# Fitting a Minibinder to the Glycerol Operon Regulatory Protein

An exposed phenylalanine, set among leucines with charged residues on either flank, marks this site on the target, the glycerol operon regulatory protein from Chloroflexota.

Target sequence: MLPSKTGFRLVKFTPQRMNDRYFVEALARGLQVLEAFSEAEPSLTLTEIISIVELNKSTVFRLVHTLESLGYLKRDPETKRYRPALKVLQLGFTALNSLEMAEIARPYLRTLSAQCGETTNMTIRDGAEIVYIVRNKTQQIFSVNLQLGSRLPVYCTSMGKAQLIDLSPQELSDLLGDGPYPKLGPNTITTLEALVDELARVREQGYAINDEELAAGLLSVAAPVRDHSGQIVAAINVSMPRARSSQQEVTRVLAPRVVRTAHEISLALGARA

Starting binder, 64 residues: MSEEELNSFLRKELFDIVYRTALIIFKAEGNDEAVRRARAIKEKYEGSTDFRGQKREFQEVVNS

This is the structural model for those sequences.
Amino acid sequence: MLPSKTGFRLVKFTPQRMNDRYFVEALARGLQVLEAFSEAEPSLTLTEIISIVELNKSTVFRLVHTLESLGYLKRDPETKRYRPALKVLQLGFTALNSLEMAEIARPYLRTLSAQCGETTNMTIRDGAEIVYIVRNKTQQIFSVNLQLGSRLPVYCTSMGKAQLIDLSPQELSDLLGDGPYPKLGPNTITTLEALVDELARVREQGYAINDEELAAGLLSVAAPVRDHSGQIVAAINVSMPRARSSQQEVTRVLAPRVVRTAHEISLALGARA
Amino acid sequence: MSEEELNSFLRKELFDIVYRTALIIFKAEGNDEAVRRARAIKEKYEGSTDFRGQKREFQEVVNS
Repeated sequence: MLPSKTGFRLVKFTPQRMNDRYFVEALARGLQVLEAFSEAEPSLTLTEIISIVELNKSTVFRLVHTLESLGYLKRDPETKRYRPALKVLQLGFTALNSLEMAEIARPYLRTLSAQCGETTNMTIRDGAEIVYIVRNKTQQIFSVNLQLGSRLPVYCTSMGKAQLIDLSPQELSDLLGDGPYPKLGPNTITTLEALVDELARVREQGYAINDEELAAGLLSVAAPVRDHSGQIVAAINVSMPRARSSQQEVTRVLAPRVVRTAHEISLALGARA
Repeated sequence: MSEEELNSFLRKELFDIVYRTALIIFKAEGNDEAVRRARAIKEKYEGSTDFRGQKREFQEVVNS
């Protein structure tokens, strides 16, 4: 079912999805407007958009106005023609970049998981949350029920903390507020001051530990991944039941492996040695 | 389908969408040079598995 290289044609929206109580009609119609544009007709007047999407004029006007207000469409004031804005393209590159990082990281994470016998993950940061982009699960009975695209808070996760280390205390306050943060496990860090102190330790040692901060019985160790500019673009971790490791094994064996793996992935992304 | 095969499939499909969207934007701007460069990149990487190279060259066109 590969798409044709000669062109893309808009498939007409079918009304069968209209009976789903979770289906948001206005969103679907807005995306339909964006899909009206083509190589043959790369800019369109309002009248032309109305003709293509088969919706009434007032509905299309509101949709186009909203998309323009949000920066997804641009209007030429001279010709009154609309066109897709660069923001639409930037969303696509964001998705491509995440898939690229996942592909590059996967063999390294597979090797790390084989070495330690535990689940490995990779996430990117989106504001105050992390988003899972690689998950290399083991066949353990105990497992956190996470999927690709799952989101967790940055302040209580090892990969979240690893991705916050370059932020100033003011930037952390702007992002998370001054606290208190919700307590999710026995050891959750709940204040800005404590988080700043923790991130200083993470910065110095090169890795972050989540020891029952997200949930009781959960331990994880993370390290940041940097790109060619030196910016943190992701983090990786190893996740396991707390009971499986001693503090000495985590510090002396596991953390160095995680840090080394993160460095190898960073080099593959173009980071400087 | 393995995760690697799925990732490869999604990268191909998503790149095609990004490529077609960029052509729409470039044509709307009257940027004939960007259109020609984008098409040359698409042709150069036809059937290739070098998704990093294709994305990098395409990004350079978008940023110029």

All structures and outcomes here are computed rather than measured, so real binding may differ.

The binder's first helix runs across the target's L89, G92, L96 and L99, while its third covers F93. Each mutant is made from the parent, the best design so far.

## E to Y at position 13, K to L at position 55

What do these substitutions do to predicted affinity? They lower it. The binder's K55 lies against the target's F93 and L96, hydrogen-bonds to N97 and forms a salt bridge with E100. Leucine keeps the packing but loses both polar links. That may be the cost, although position 13, which makes no lasting target contact, changes too.

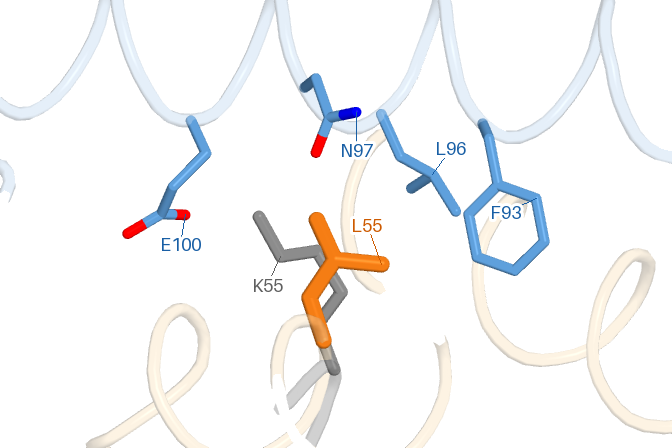
K to L at position 55, with the old side chain gray, the new one orange and target F93, L96, N97 and E100 blue. Throughout, dashed lines are the polar contacts of just the one model drawn; the text goes by what most predictions agree on, which may be fewer bonds.

## L to M at position 23, A to E at position 28

Would this pair improve the binder? Probably not; predicted binding is far worse. In the parent, L23 touches the target's E39, and A28 sits against P42 and R83. The mutant cannot be placed reliably, so its contacts are unknown, but glutamate may be too large for alanine's space.

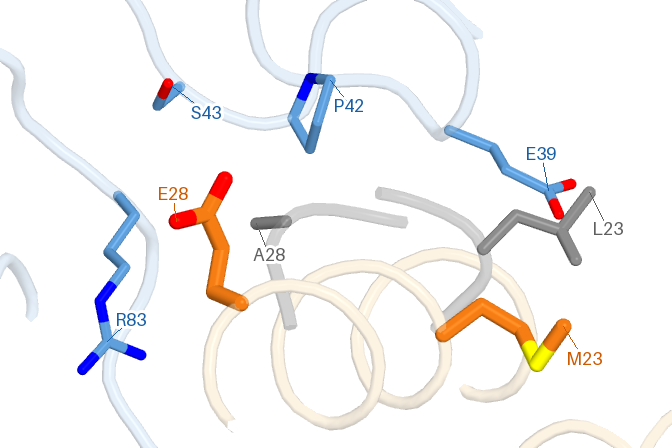
L to M at position 23 and A to E at position 28, near target E39, P42 and R83.

## E to R at position 3, L to N at position 10

If only these residues changed, would binding stay the same? No, it is expected to fall sharply. The parent's E3 pairs with the target's R106, and its L10 grazes L99. No dependable complex emerges for the mutant. Repulsion between arginines could contribute, as could asparagine's poor fit in a helix.

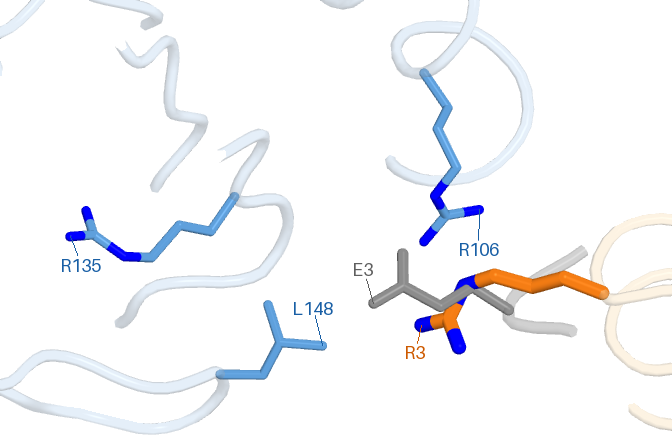
E to R at position 3, near target R106, R135 and L148.

## T to I at position 21

Does isoleucine leave binding better or worse? Neither; the predictions are about equal. Both side chains rest on the target's V88 and L89, so the added hydrophobic bulk finds no new partner. Elsewhere, the binder's E29 loses its salt bridge to R83. The parent stays.

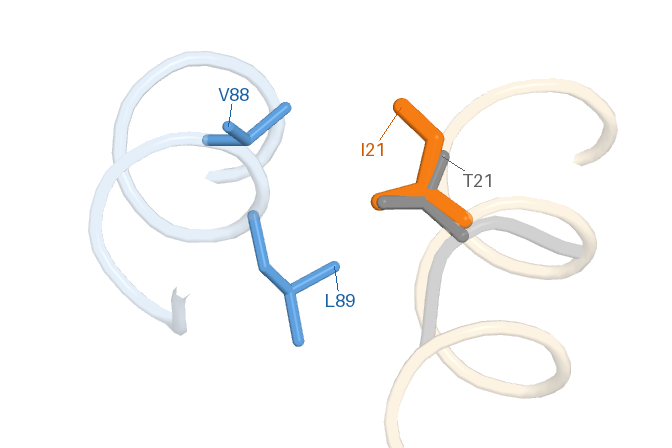
T to I at position 21, beside target V88 and L89.

## A to Y at position 22, I to Y at position 24

Is binding lost with these tyrosines? Yes, it is predicted to decline steeply. The parent's A22 faces the target's L89, while I24 nestles among F37, S38, P42 and P84. Either ring might overfill its space, though the mutant's placement is too uncertain to tell.

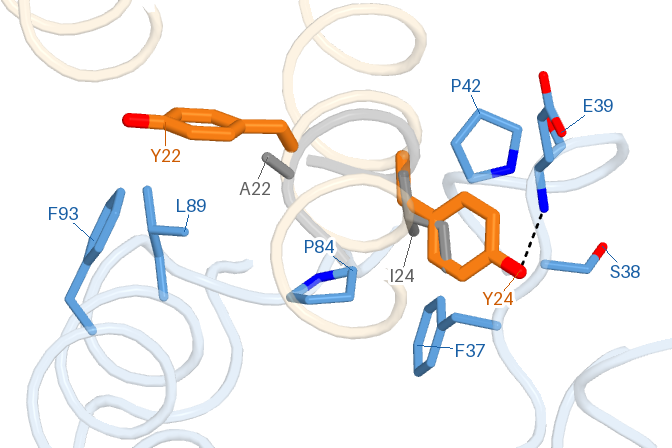
A to Y at position 22 and I to Y at position 24, near target F37, P42, P84 and L89.

## R to Q at position 11

Which is predicted to bind more tightly, this mutant or the parent? The mutant, which becomes the new parent. The binder's R11 lies against the target's L99 and E100; glutamine keeps L99 and hydrogen-bonds to E103. The binder's L10 also settles onto L99, suggesting that the shorter side chain lets the first helix sit more snugly.

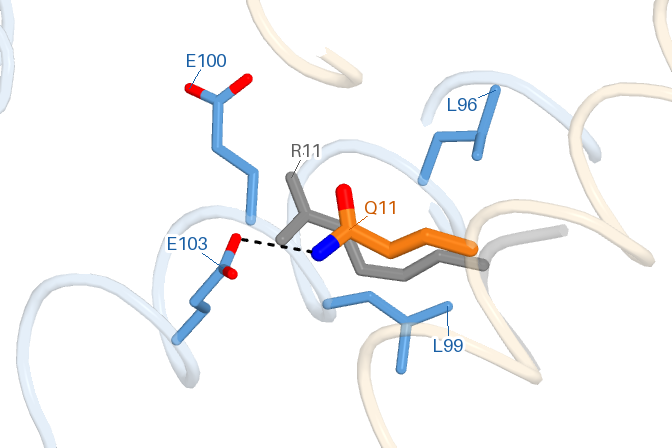
R to Q at position 11, near target L99, E100 and E103.

## L to I at position 14, Q to R at position 59

What does this pair do to computed affinity? It raises it, and both substitutions carry forward. The binder's I14 keeps the target's A95 and L96 and adds G92, whose lack of a side chain may leave room for isoleucine's branch. On the third helix, R59 retains F93 and gains a hydrogen bond to N97. Either or both could be responsible.

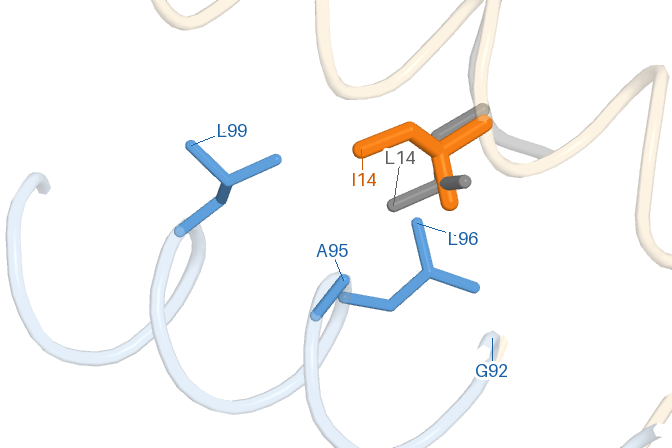
L to I at position 14, near target G92, A95 and L96.

## I to Q at position 14, F to L at position 15

Would these substitutions make a better binder? Probably not; modelled binding is much weaker. The binder's Q14 still touches the target's A95 and L96 but loses G92, while position 15 keeps L96. A polar amide on this hydrophobic patch is a plausible cause.

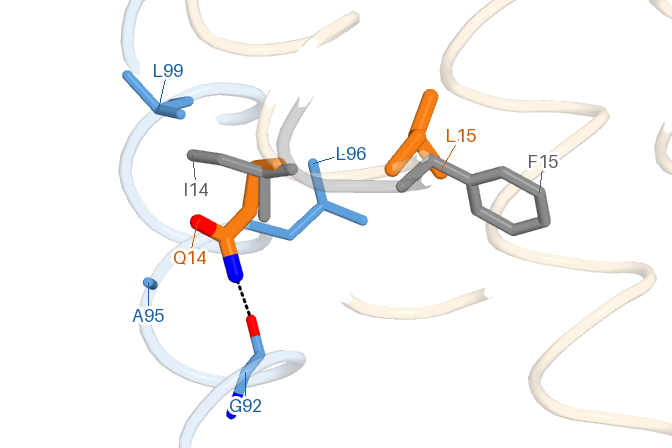
I to Q at position 14 and F to L at position 15, near target G92, A95 and L96.

## T to F at position 21, R to H at position 52

With only these differences, would binding hold steady? Yes, by prediction, so the parent stays. The binder's F21 keeps the target's V88 and trades L89 for P84. H52 hydrogen-bonds to E100 but gives up arginine's salt bridge there and its bonds to the backbone of A268 and L269. A gain and a loss may cancel, or both may be small.

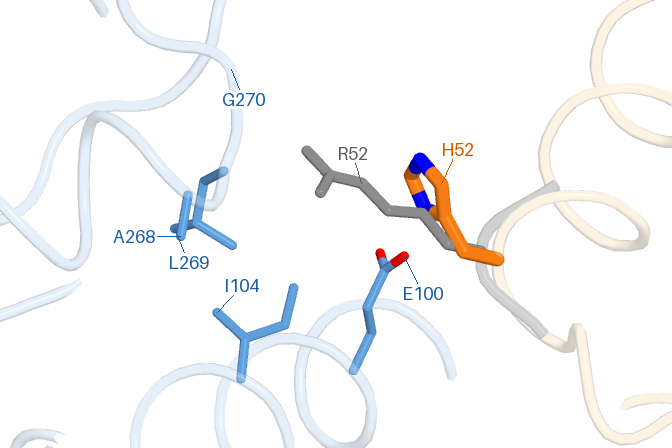
R to H at position 52, near target E100, A268 and L269.

## T to F at position 21, F to L at position 58

Is predicted binding better or worse with this pair? Better, and the mutant becomes the parent. The binder's F21 again covers the target's P84 and V88, and L58 rests on F93, which F58 only brushes. The binder's Q11 also gains L96, and R20 bonds to the backbone of E35. Closer hydrophobic fit may explain the gain, though L58 is never tested alone.

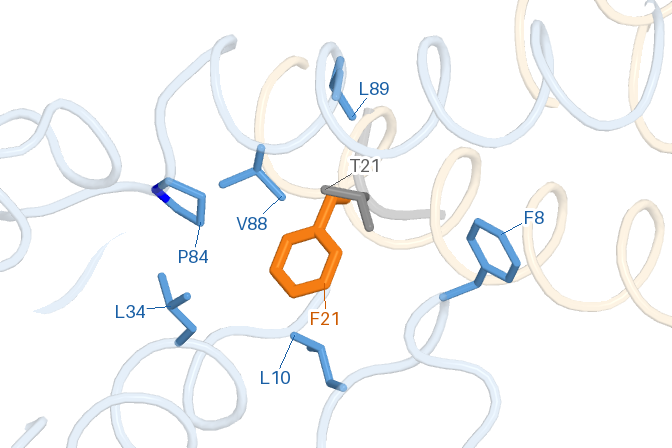
T to F at position 21, near target P84, V88 and L89.

## Y to V at position 19, R to L at position 59

Do these substitutions cost binding? No, it is expected to be preserved, and the parent stays. The binder's position 19 has no stable target contact either way. L59 keeps the target's F93 but drops the hydrogen bond to N97, which therefore seems dispensable at this position.

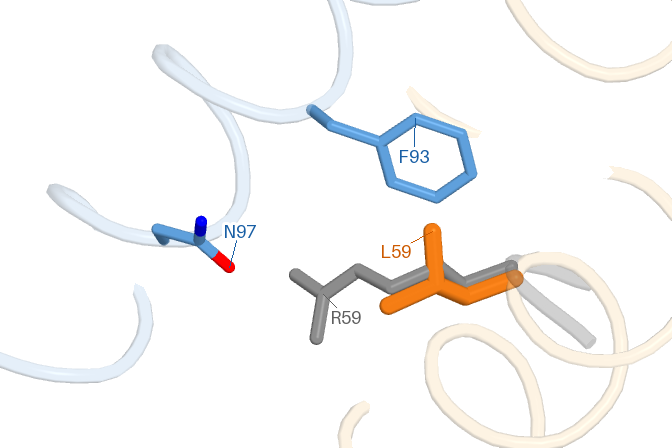
R to L at position 59, beside target F93 and N97.

## E to Q at position 3, I to L at position 14

Which binds more tightly, mutant or parent? Neither in the predictions, so the parent stays. The binder's Q3 touches the target's R106 without the salt bridge, and L14 exchanges G92 for L99. Neither lost contact appears essential.

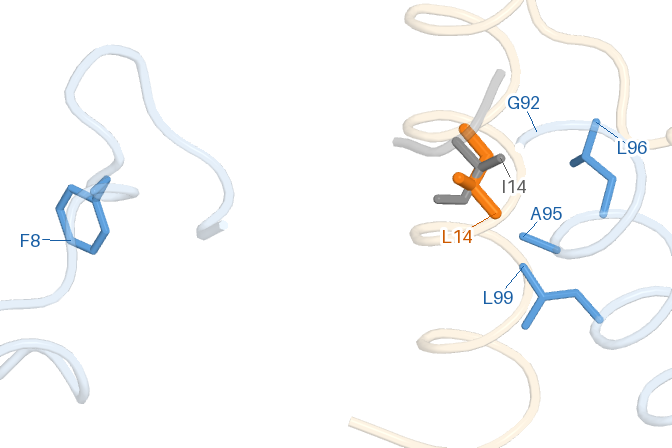
I to L at position 14, near target G92, A95, L96 and L99.

## R to Y at position 39, K to M at position 55

What happens to modelled affinity with this pair? It drops greatly. On the binder's second helix, Y39 loses arginine's salt bridge to the target's E39. M55 keeps F93 and L96 but loses N97 and E100. Both mutants lacking K55 fare worse, suggesting that its charged tip matters, though neither isolates it.

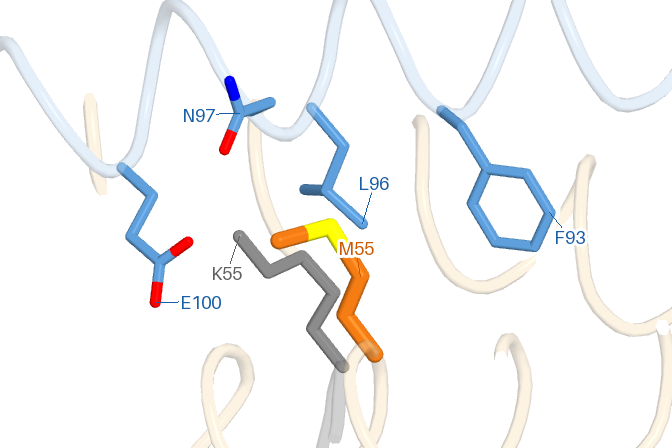
K to M at position 55, near target F93, L96, N97 and E100.

## F to G at position 9, I to W at position 24

Would this pair help? Probably not; predicted binding is far poorer, with no trustworthy bound arrangement. Tryptophan may crowd the target's F37, P42 and P84, where the parent's I24 fits. The binder's F9 makes no consistent target contact, but glycine there could destabilize the helix.

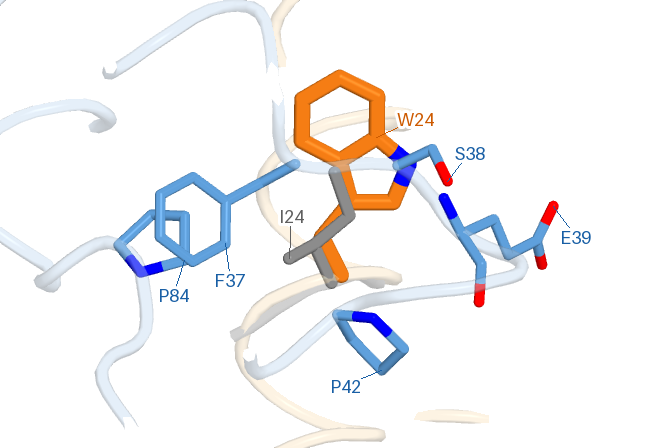
I to W at position 24, near target F37, P42 and P84.

## R to Q at position 59

If this were the only difference, would binding remain the same? Yes, it is expected to, and the parent stays. The binder's Q59 keeps the target's F93 without bonding to N97. Arginine, leucine and glutamine all touch that ring, which may be all this position needs.

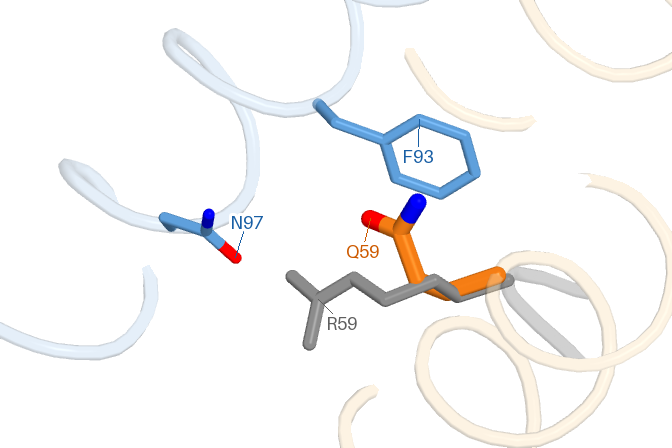
R to Q at position 59, beside target F93 and N97.

## F to S at position 15

Does serine leave binding stronger or weaker? Neither; computed binding is about equal, and the parent stays. The binder's F15 leans on the target's L96, which serine scarcely reaches. This tolerance points to Q14 as the likelier problem in the earlier mutant at positions 14 and 15.

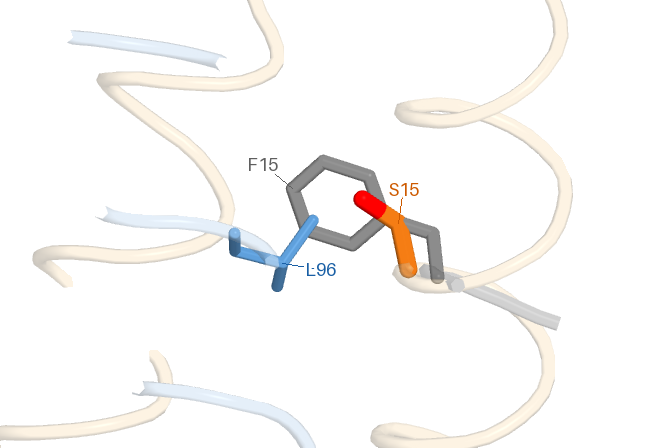
F to S at position 15, beside target L96.

## Q to V at position 11, F to L at position 21

Is binding lost with this pair? Yes, a large decline is predicted. The binder's V11 keeps the target's L99 but loses L96. L21 keeps V88 and leaves P84 for the target's L10 and L89. The binder's N7 also loses E103, and I14 loses G92, so the first helix may shift, with either substitution a possible cause.

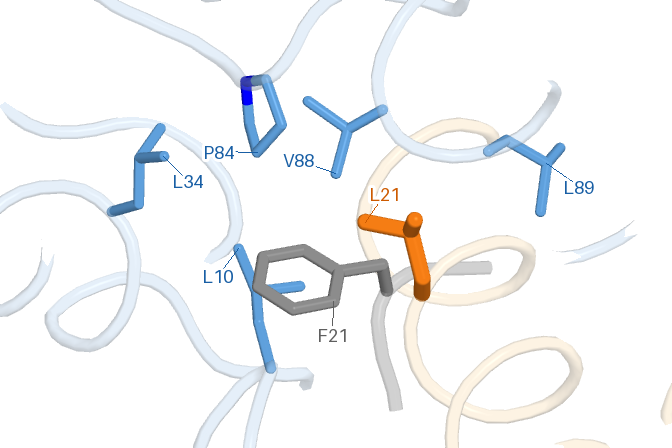
F to L at position 21, near target L10, P84, V88 and L89.

## The resulting design

The best design is predicted to bind far better than the start. It carries R to Q at position 11, L to I at 14, T to F at 21, F to L at 58 and Q to R at 59.

Final sequence: MSEEELNSFLQKEIFDIVYRFALIIFKAEGNDEAVRRARAIKEKYEGSTDFRGQKRELREVVNS

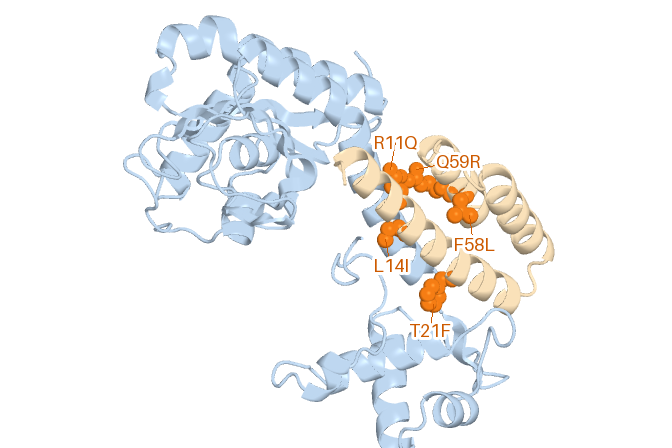
The final complex, with the target pale blue, the binder pale orange and side chains that differ from the start as orange spheres.

## What this target wants

The predictions favor a hydrophobic center: isoleucine or leucine at binder position 14 against the target's A95 and L96, and F21 on P84 and V88 together with L58 on F93. Around it, they prefer glutamine to arginine at position 11 and appear to favor keeping the binder's K55 and R39 opposite the target's E100 and E39. Binder positions 15 and 59 are more forgiving.

The warnings come from paired substitutions and so are tentative. On the binder, the predictions favor keeping positions 22 and 28 small, and avoiding large aromatics at 24, a polar residue at 14, and a positive charge at 3, facing the target's R106.